Researcher: The target is a 2Fe-2S ferredoxin-type domain-containing protein from saccharomyceta: MHGHLHKPKPGEELHVTFITKDGGQQTFEVAEGDNILDIAQAHGLDMEGACGGSCACSTCHVIVDPDFYDEIPEPDDDENDMLDLAFGLTETSRLGCQVKMSKELDGIRVALPAMTRNLQLKDFN

The starting nanobody, numbered sequentially along its chain, is: DVQLVESGGGLVQAGGSLRLSCAASGFTISNFYMYWGRQAPGKGREWVSGIYGSDGSTYYASSVKGRFTISRDNAKNTLYLQMNNLKPEDTALYYCATTVFRTDGVLQFQTYWGQGTQVTVSS

Here is the predicted structure of the unmutated complex.
């Protein structure tokens, strides 16, 4: 279920803040290269990752603070296809498994949607 | 009307100290995640430090940890950034901000920030 997290080197920690479905905010110290899904799951946040981060489902949907959205590499066609299946899609939505922490994203804020639905491309014919 | 007004910037030599203030009106800062960001000339915005929650948990970018201290005075509704051992690379426009996630319509973030206060560190 969980991916692989790295321990940040001292002095190289990055930060992500999650706004959870109950309105709480939690900030974690993370390593460069860790993705949002793996971080959320490692800290017990209520984020589903039904496909284990393989970009084959929409359950790791997060809404990204617009201040950081453009600093994330643009989603490819596979991610866009899966995002179209997410509940509560917004203009700054991404799949958490596809958002990797970098120095440009230090301090990023993401919101966890109140509800997700696990739909995969194979479920549509 | 939400308003944030920064002050306390200026010119300082490397190794020096400054204390920035951010006076807030139109909302109660203790109920929100408050943070400082900075923007150096020709660069994007960088998150610096944040403070949140009833216990005042604090967080710092690695480039400032151990040198900067965020704090707040809830009675004055004011956020502070104590900056010590300043370096030329700390030169930037510093702004305070809060970012909320709205669910009362289209799901969206909204950020409130001030105009900023300039900090210039000479070598």
């Amino acid at each position: 279920m969980h991916g692989h997290l790295h321990k940040p080197k001292p002095g190289e920690e990055l930060h992500v803040t999650f706004i959870t479905k109950d309105g709480g905010q939690q900030t974690f110290e993370v390593a460069e290269g860790d993705n949002i899904l793996d971080i959320a799951q490692a800290h017990g946040l209520d984020m589903e990752g039904a496909c284990g981060g393989s970009c084959a489902c929409s359950t790791c949907h997060v809404i990204v603070d617009p201040d950081f959205y453009d600093e994330i590499p643009e989603p490819d066609d596979d991610e866009n296809d899966m995002l179209d299946l997410a509940f509560g899609l917004t203009e700054t939505s991404r799949l958490g498994c596809q958002v990797k922490m970098s120095k440009e994203l230090d301090g990023i804020r993401v919101a966890l949607p109140a509800m997700t639905r696990n739909l995969q491309l194979k479920d549509f014919n | 009307d939400v308003q944030l007004v920064e002050s306390g910037g200026g010119l300082v030599q490397a190794g020096g100290s400054l204390r920035l203030s951010c006076a807030a009106s139109g909302f109660t800062i203790s109920n929100f995640y408050m943070y400082w960001g900075r923007q150096a000339p020709g660069k994007g915005r960088e998150w610096v430090s944040g403070i949140y929650g009833s216990d005042g948990s604090t967080y710092y970018a690695s480039s400032v940890k151990g040198r900067f201290t965020i704090s707040r005075d809830n009675a004055k509704n004011t956020l502070y950034l104590q900056m010590n051992n300043l370096k030329p690379e700390d030169t930037a426009l510093y702004y305070c901000a809060t970012t909320v996630f709205r669910t009362d319509g289209v799901l969206q973030f909204q950020t409130y920030w001030g105009q900023g206060t300039q900090v210039t560190v000479s070598s």

Modeller: All structures and mutation effects here are inferred from predictions rather than measured.

Researcher: The first trial puts Y35A and T111V into the binder. What happens?

Modeller: Predicted binding is greatly reduced, so the starting design stays the reference. There, Tyr35 in CDR1 lies against target Arg109 and hydrogen bonds to it, while Thr111 in CDR3 only grazes target Asp65 and Asp67. The variant has no reliable pose. Losing the tyrosine is a plausible cause, but the mutations cannot be separated.

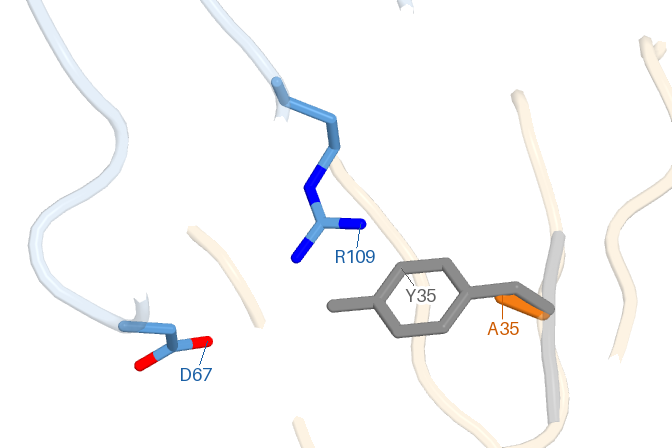
Y35A is overlaid on the reference pose near target Asp67 and Arg109, with the old side chain gray, the new one orange and target residues blue. Throughout, dashed lines are the polar contacts of just the one model drawn; some don't hold up in repeat predictions, and the text doesn't count them.

Researcher: What about Y59D, in CDR2?

Modeller: It is predicted to be very harmful. Tyr59 rests on target Thr27, and with aspartate the binder cannot be placed confidently. A short, charged side chain probably cannot replace the ring's packing surface.

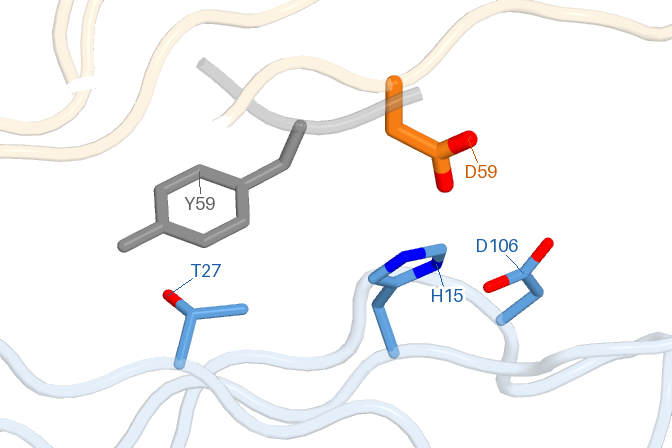
Y59D is shown with target His15, Thr27 and Asp106.

Researcher: And L107I with F109M, both in CDR3?

Modeller: Predicted binding is reduced. Binder Leu107 touches target Ile63 and Gly88, while Phe109 nestles among target Ile19, Ile63 through Pro66, and Arg109 through Ala111. Both replacements are hydrophobic, yet the pose becomes uncertain, which suggests that shape matters on this patch too.

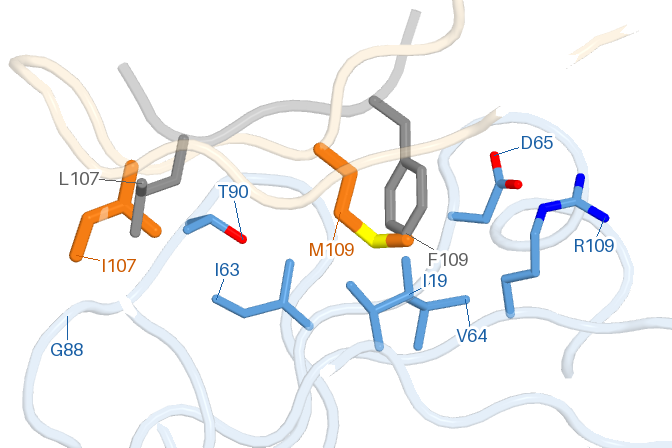
L107I and F109M appear with target residues including Ile19, Ile63, Gly88 and Arg109.

Researcher: How does T99L fare?

Modeller: This CDR3 mutation is predicted to be strongly harmful. Thr99 sits against target Arg109, and no dependable pose emerges with leucine. The larger side chain, lacking a hydroxyl, may fit poorly beside the arginine.

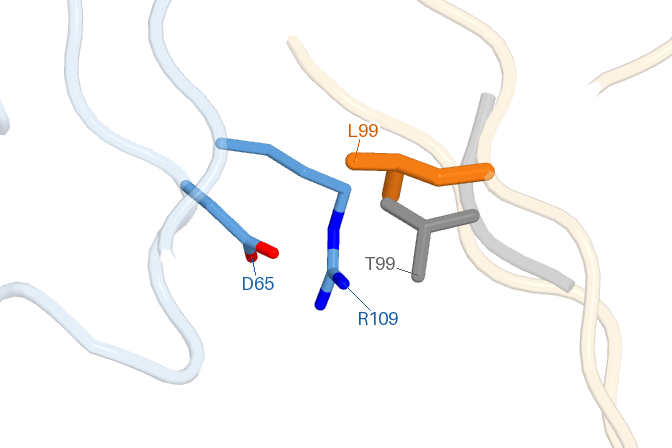
T99L is shown with target Asp65 and Arg109.

Researcher: What do L107W and F109K do together?

Modeller: They sharply reduce predicted binding and leave the binder's placement unresolved. Lysine brings a charge to the largely nonpolar patch that Phe109 covers, and tryptophan adds bulk where Leu107 meets target Ile63 and Gly88. Either could be responsible.

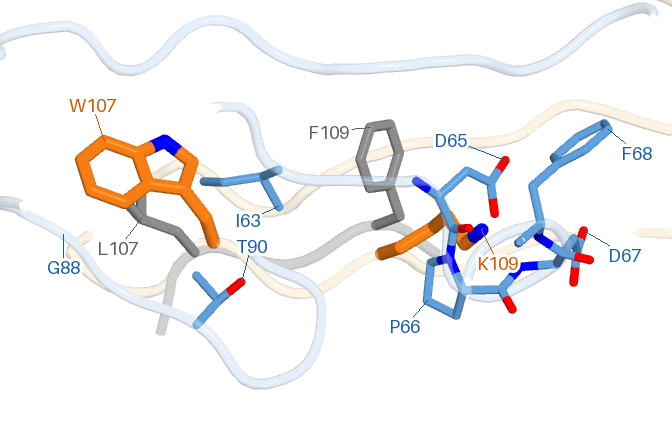
L107W and F109K are overlaid on the reference pose near target Ile63, Asp65, Pro66 and Gly88.

Researcher: What does Y35N do?

Modeller: It is predicted to be harmful, with no trustworthy pose. Asparagine can form hydrogen bonds, but it is probably too short to reach target Arg109 as tyrosine does.

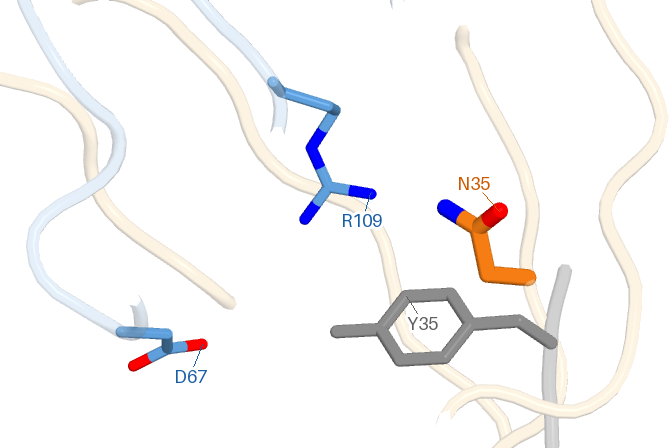
Y35N is shown with target Asp67 and Arg109.

Researcher: And the longer amide, Y35Q?

Modeller: Predicted binding is greatly reduced, and the pose is again uncertain. Extra reach does not appear sufficient. My inference is that target Arg109 favors an aromatic face to lie against, which neither amide supplies.

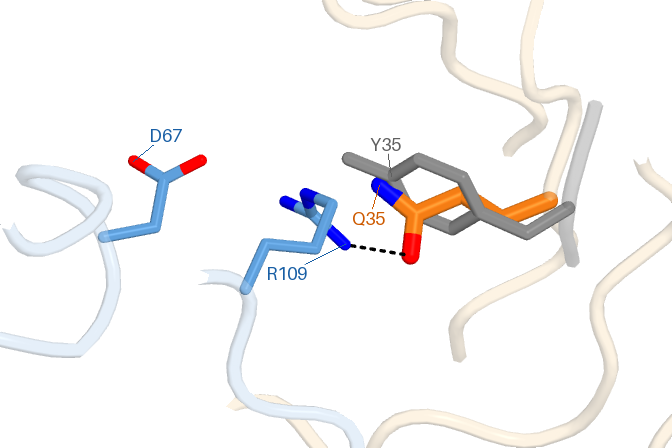
Y35Q is shown with target Asp67 and Arg109.

Researcher: F109Y adds a hydroxyl to the binder's ring. What follows?

Modeller: A large reduction in predicted binding. Phe109 is surrounded by target residues including Ile19, Ile63 and Val110, where a hydroxyl may lack room or a hydrogen bond partner. The variant cannot be positioned well enough to tell which.

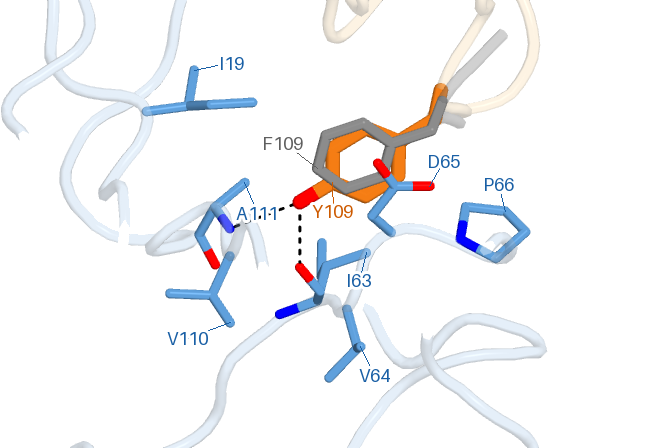
F109Y appears among target Ile19, Ile63, Val64, Pro66, Val110 and Ala111.

Researcher: How about Y59N with F101Y?

Modeller: The pair is predicted to be very harmful, and gives no reliable pose. It removes the ring resting on target Thr27 and adds a hydroxyl where Phe101, in CDR3, meets target Ile19, Ile63 and Ala111. Both could disturb packing.

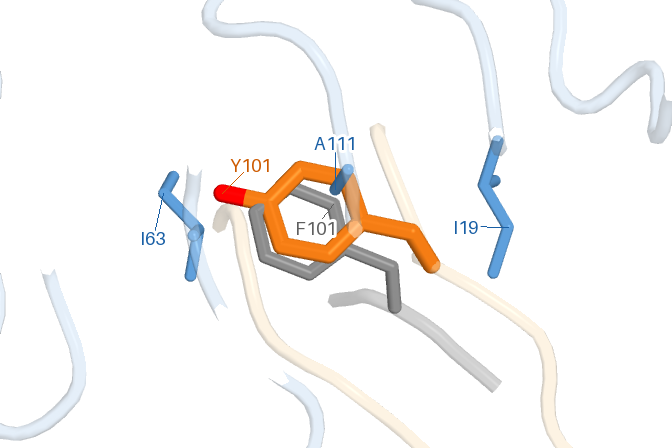
F101Y is shown with target Ile19, Ile63 and Ala111.

Researcher: What is the outcome of Y52W, in CDR2?

Modeller: Predicted binding is reduced. Tyr52 leans on target Gln25, whereas the tryptophan variant has no settled placement. The larger ring system may be hard to accommodate there.

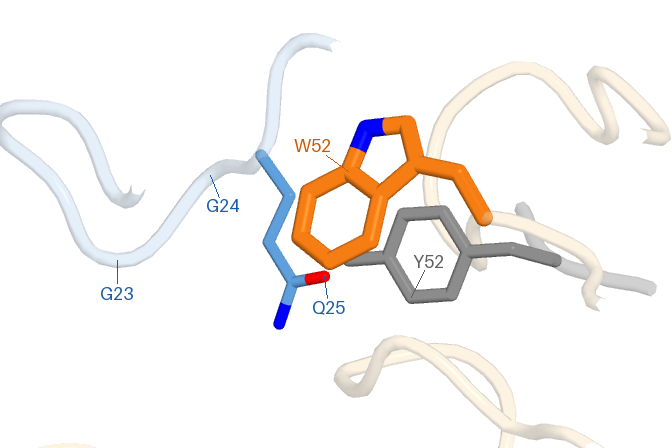
Y52W is shown with target Gly23, Gly24 and Gln25.

Researcher: And Y52H together with T103Y?

Modeller: Predicted binding is improved, and this becomes the reference. His52 lies along target Gln25, Gln26 and Thr27, hydrogen bonding to the Gln25 backbone and to Thr27. In CDR3, Thr103 has no consistent partner, but Tyr103 touches target Asn118 and bonds to it through its own backbone. Binder Tyr59 also gains a hydrogen bond to the backbone of target Thr27. A compact, polar ring seems to suit this strand, though neither mutation can take the credit alone.

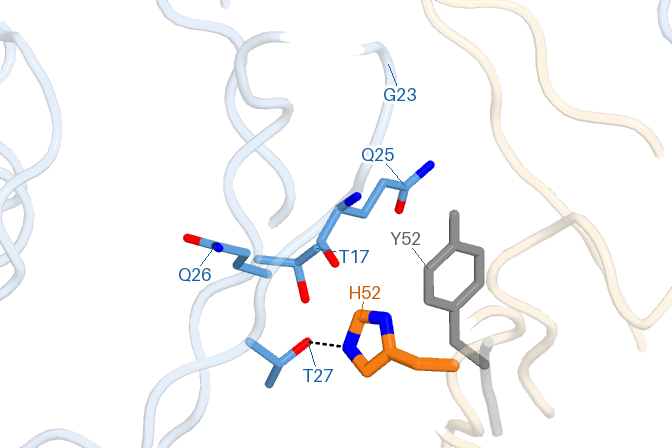
Y52H is shown with target Thr17, Gln25, Gln26 and Thr27.

Researcher: On that reference, what does D104E do?

Modeller: It is predicted to be helpful and is carried forward. Neither aspartate nor glutamate at this CDR3 position keeps contact with the target, so there is no direct explanation. Elsewhere, binder Lys65 gains a salt bridge to target Glu13, and Tyr103 reaches target Thr20 and hydrogen bonds to the Ile19 backbone. Meanwhile, target Gln25 loses its contact with binder Tyr33 and its backbone bond to His52, and Phe101 leaves target Thr116. The loop may be settling differently.

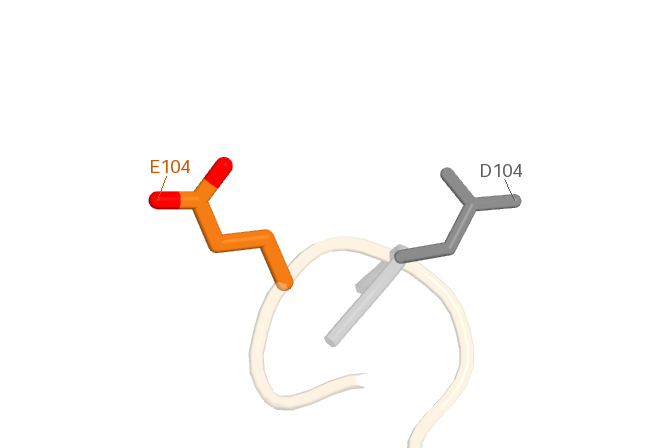
D104E is shown with no target residue close enough to draw.

Researcher: How do Y59N and F101Y fare in this background?

Modeller: Predicted binding is again greatly reduced. Asn59 still touches target His15 and Thr27, but lacks tyrosine's contact with Glu29 and its bond to the Thr27 backbone. Tyr101 keeps the same nonpolar neighbors as phenylalanine. His52 regains its bond to target Gln25, while the new Lys65 and Tyr103 contacts disappear. The losses at position 59 may matter, but so may the added hydroxyl.

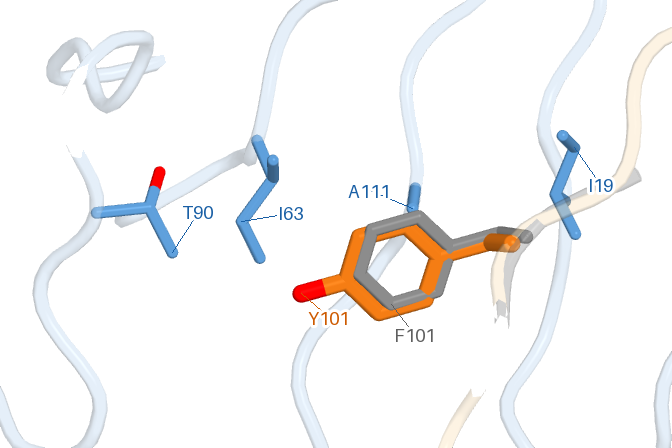
F101Y is shown with target Ile19, Ile63, Thr90 and Ala111.

Researcher: What about Y33N, in CDR1?

Modeller: It is predicted to be highly harmful, and the pose becomes unreliable. Tyr33 only brushes target Thr17, Gln25 and Thr27, so its contacts do not explain so large an effect. Perhaps the ring supports the neighboring binder loops.

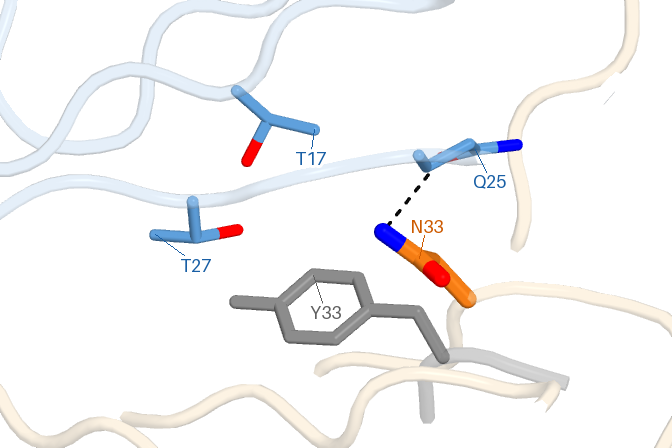
Y33N is shown with target Thr17, Gln25 and Thr27.

Researcher: And T99L combined with F101S?

Modeller: Predicted binding is steeply reduced, with no dependable placement. In the reference, Thr99 touches target Arg109 and its backbone bonds to target Gln25, while Phe101 covers target Ile19, Ile63 and Ala111. Serine would probably leave that patch uncovered, but T99L alone is very harmful in the starting design, so the serine's share is unknown.

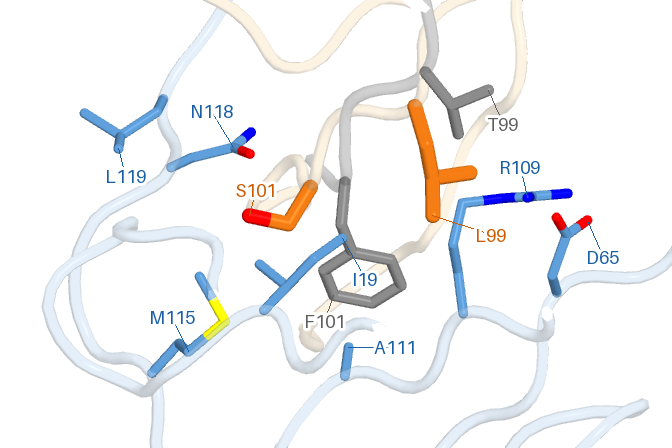
T99L and F101S appear with target residues including Ile19, Asp65, Arg109 and Ala111.

Researcher: What happens with Y59L?

Modeller: Leucine is predicted to be very harmful. Tyr59 spans target His15, Thr27 and Glu29 and bonds to the Thr27 backbone, whereas Leu59 keeps only the packing against Thr27. Binder Tyr35 also loses hold of target Arg109, and His52 no longer rests on target Gln25, although Tyr33 and Thr99 gain contacts with that arginine. Hydrophobic bulk alone seems unable to replace the ring and its hydroxyl.

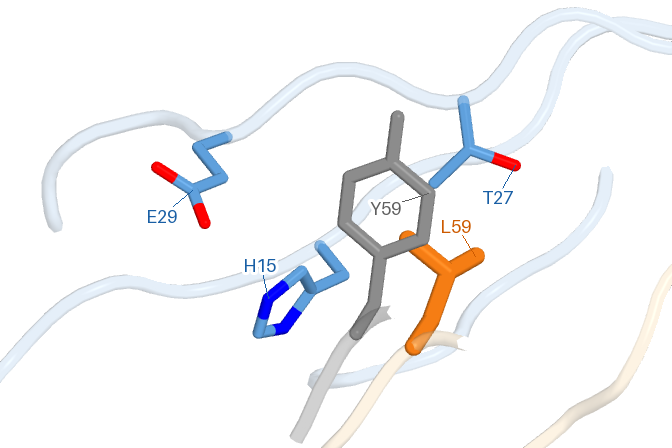
Y59L is shown with target His15, Thr27 and Glu29.

Researcher: How does T111Y turn out?

Modeller: Predicted binding is greatly reduced. Where Thr111 merely skims target Asp65 and Asp67, Tyr111 presses against Asp67 and hydrogen bonds to it. Binder Tyr33, Ser62 and Leu107 also gain contacts. However, Phe101 leaves target Ile63, Lys65 loses its salt bridge to target Glu13, and Tyr103 loses its bond to target Ile19. The large ring may make its own contact at the cost of shifting the binder.

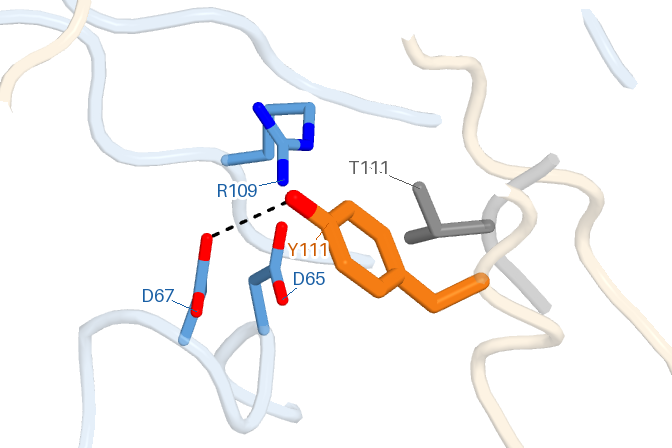
T111Y is shown with target Asp65, Asp67 and Arg109.

Researcher: And T111H?

Modeller: Histidine is predicted to be helpful, and it joins the reference. His111 sits against target Asp65 and hydrogen bonds to it. Its smaller ring plausibly engages this acidic spot without the rearrangement that accompanies tyrosine.

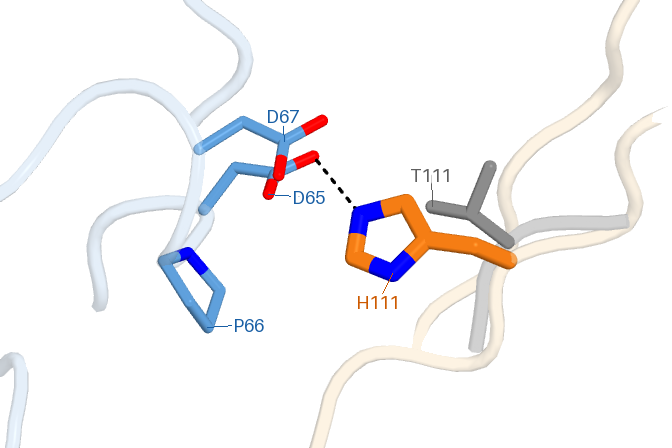
T111H is shown with target Asp65, Pro66 and Asp67.

Researcher: Which design is best overall?

Modeller: The one carrying Y52H, T103Y, D104E and T111H, which has a confidently modelled interface and greatly improved predicted binding over the start: DVQLVESGGGLVQAGGSLRLSCAASGFTISNFYMYWGRQAPGKGREWVSGIHGSDGSTYYASSVKGRFTISRDNAKNTLYLQMNNLKPEDTALYYCATTVFRYEGVLQFQHYWGQGTQVTVSS

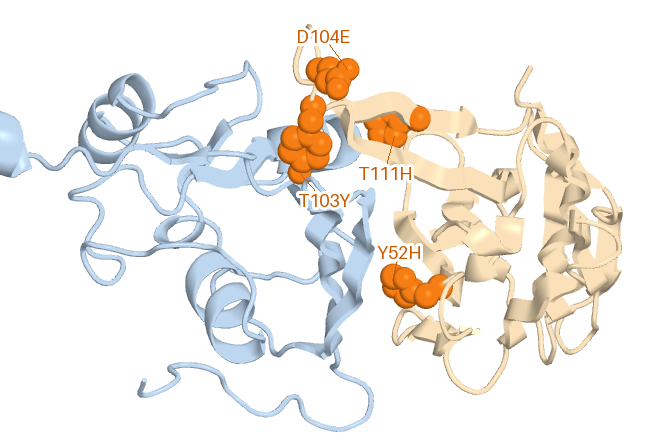
The whole final complex shows the target in pale blue and the binder in pale orange, with side chains that differ from the start as orange spheres.

Researcher: What does this target want from a binder?

Modeller: The predictions favor phenylalanines at binder positions 101 and 109, covering the nonpolar patch around target Ile19, Ile63 and Ala111. The evidence is firmer for 109, since 101 is never changed alone. They also favor Tyr35 and a small Thr99 against target Arg109, and rings that can hydrogen bond, His52 and Tyr59, along the strand containing target Thr27.

In the final model, Tyr103 bonds to the backbone of target Ile19, Lys21 and Leu112, and His111 pairs with target Asp65. In the framework, Trp47 lies on target His15, while Arg45 and Lys65 form salt bridges to target Asp67 and Glu13, though no trial tests these. Tyr33 and Glu104 are preferred for reasons the contacts leave unclear.

The predictions disfavor removing the rings at binder positions 33, 35 and 59, adding polarity at 109, and placing leucine at 99, tryptophan at 52 or tyrosine at 111. A new hydrogen bond seems worth having only when the rest of the interface can accommodate it.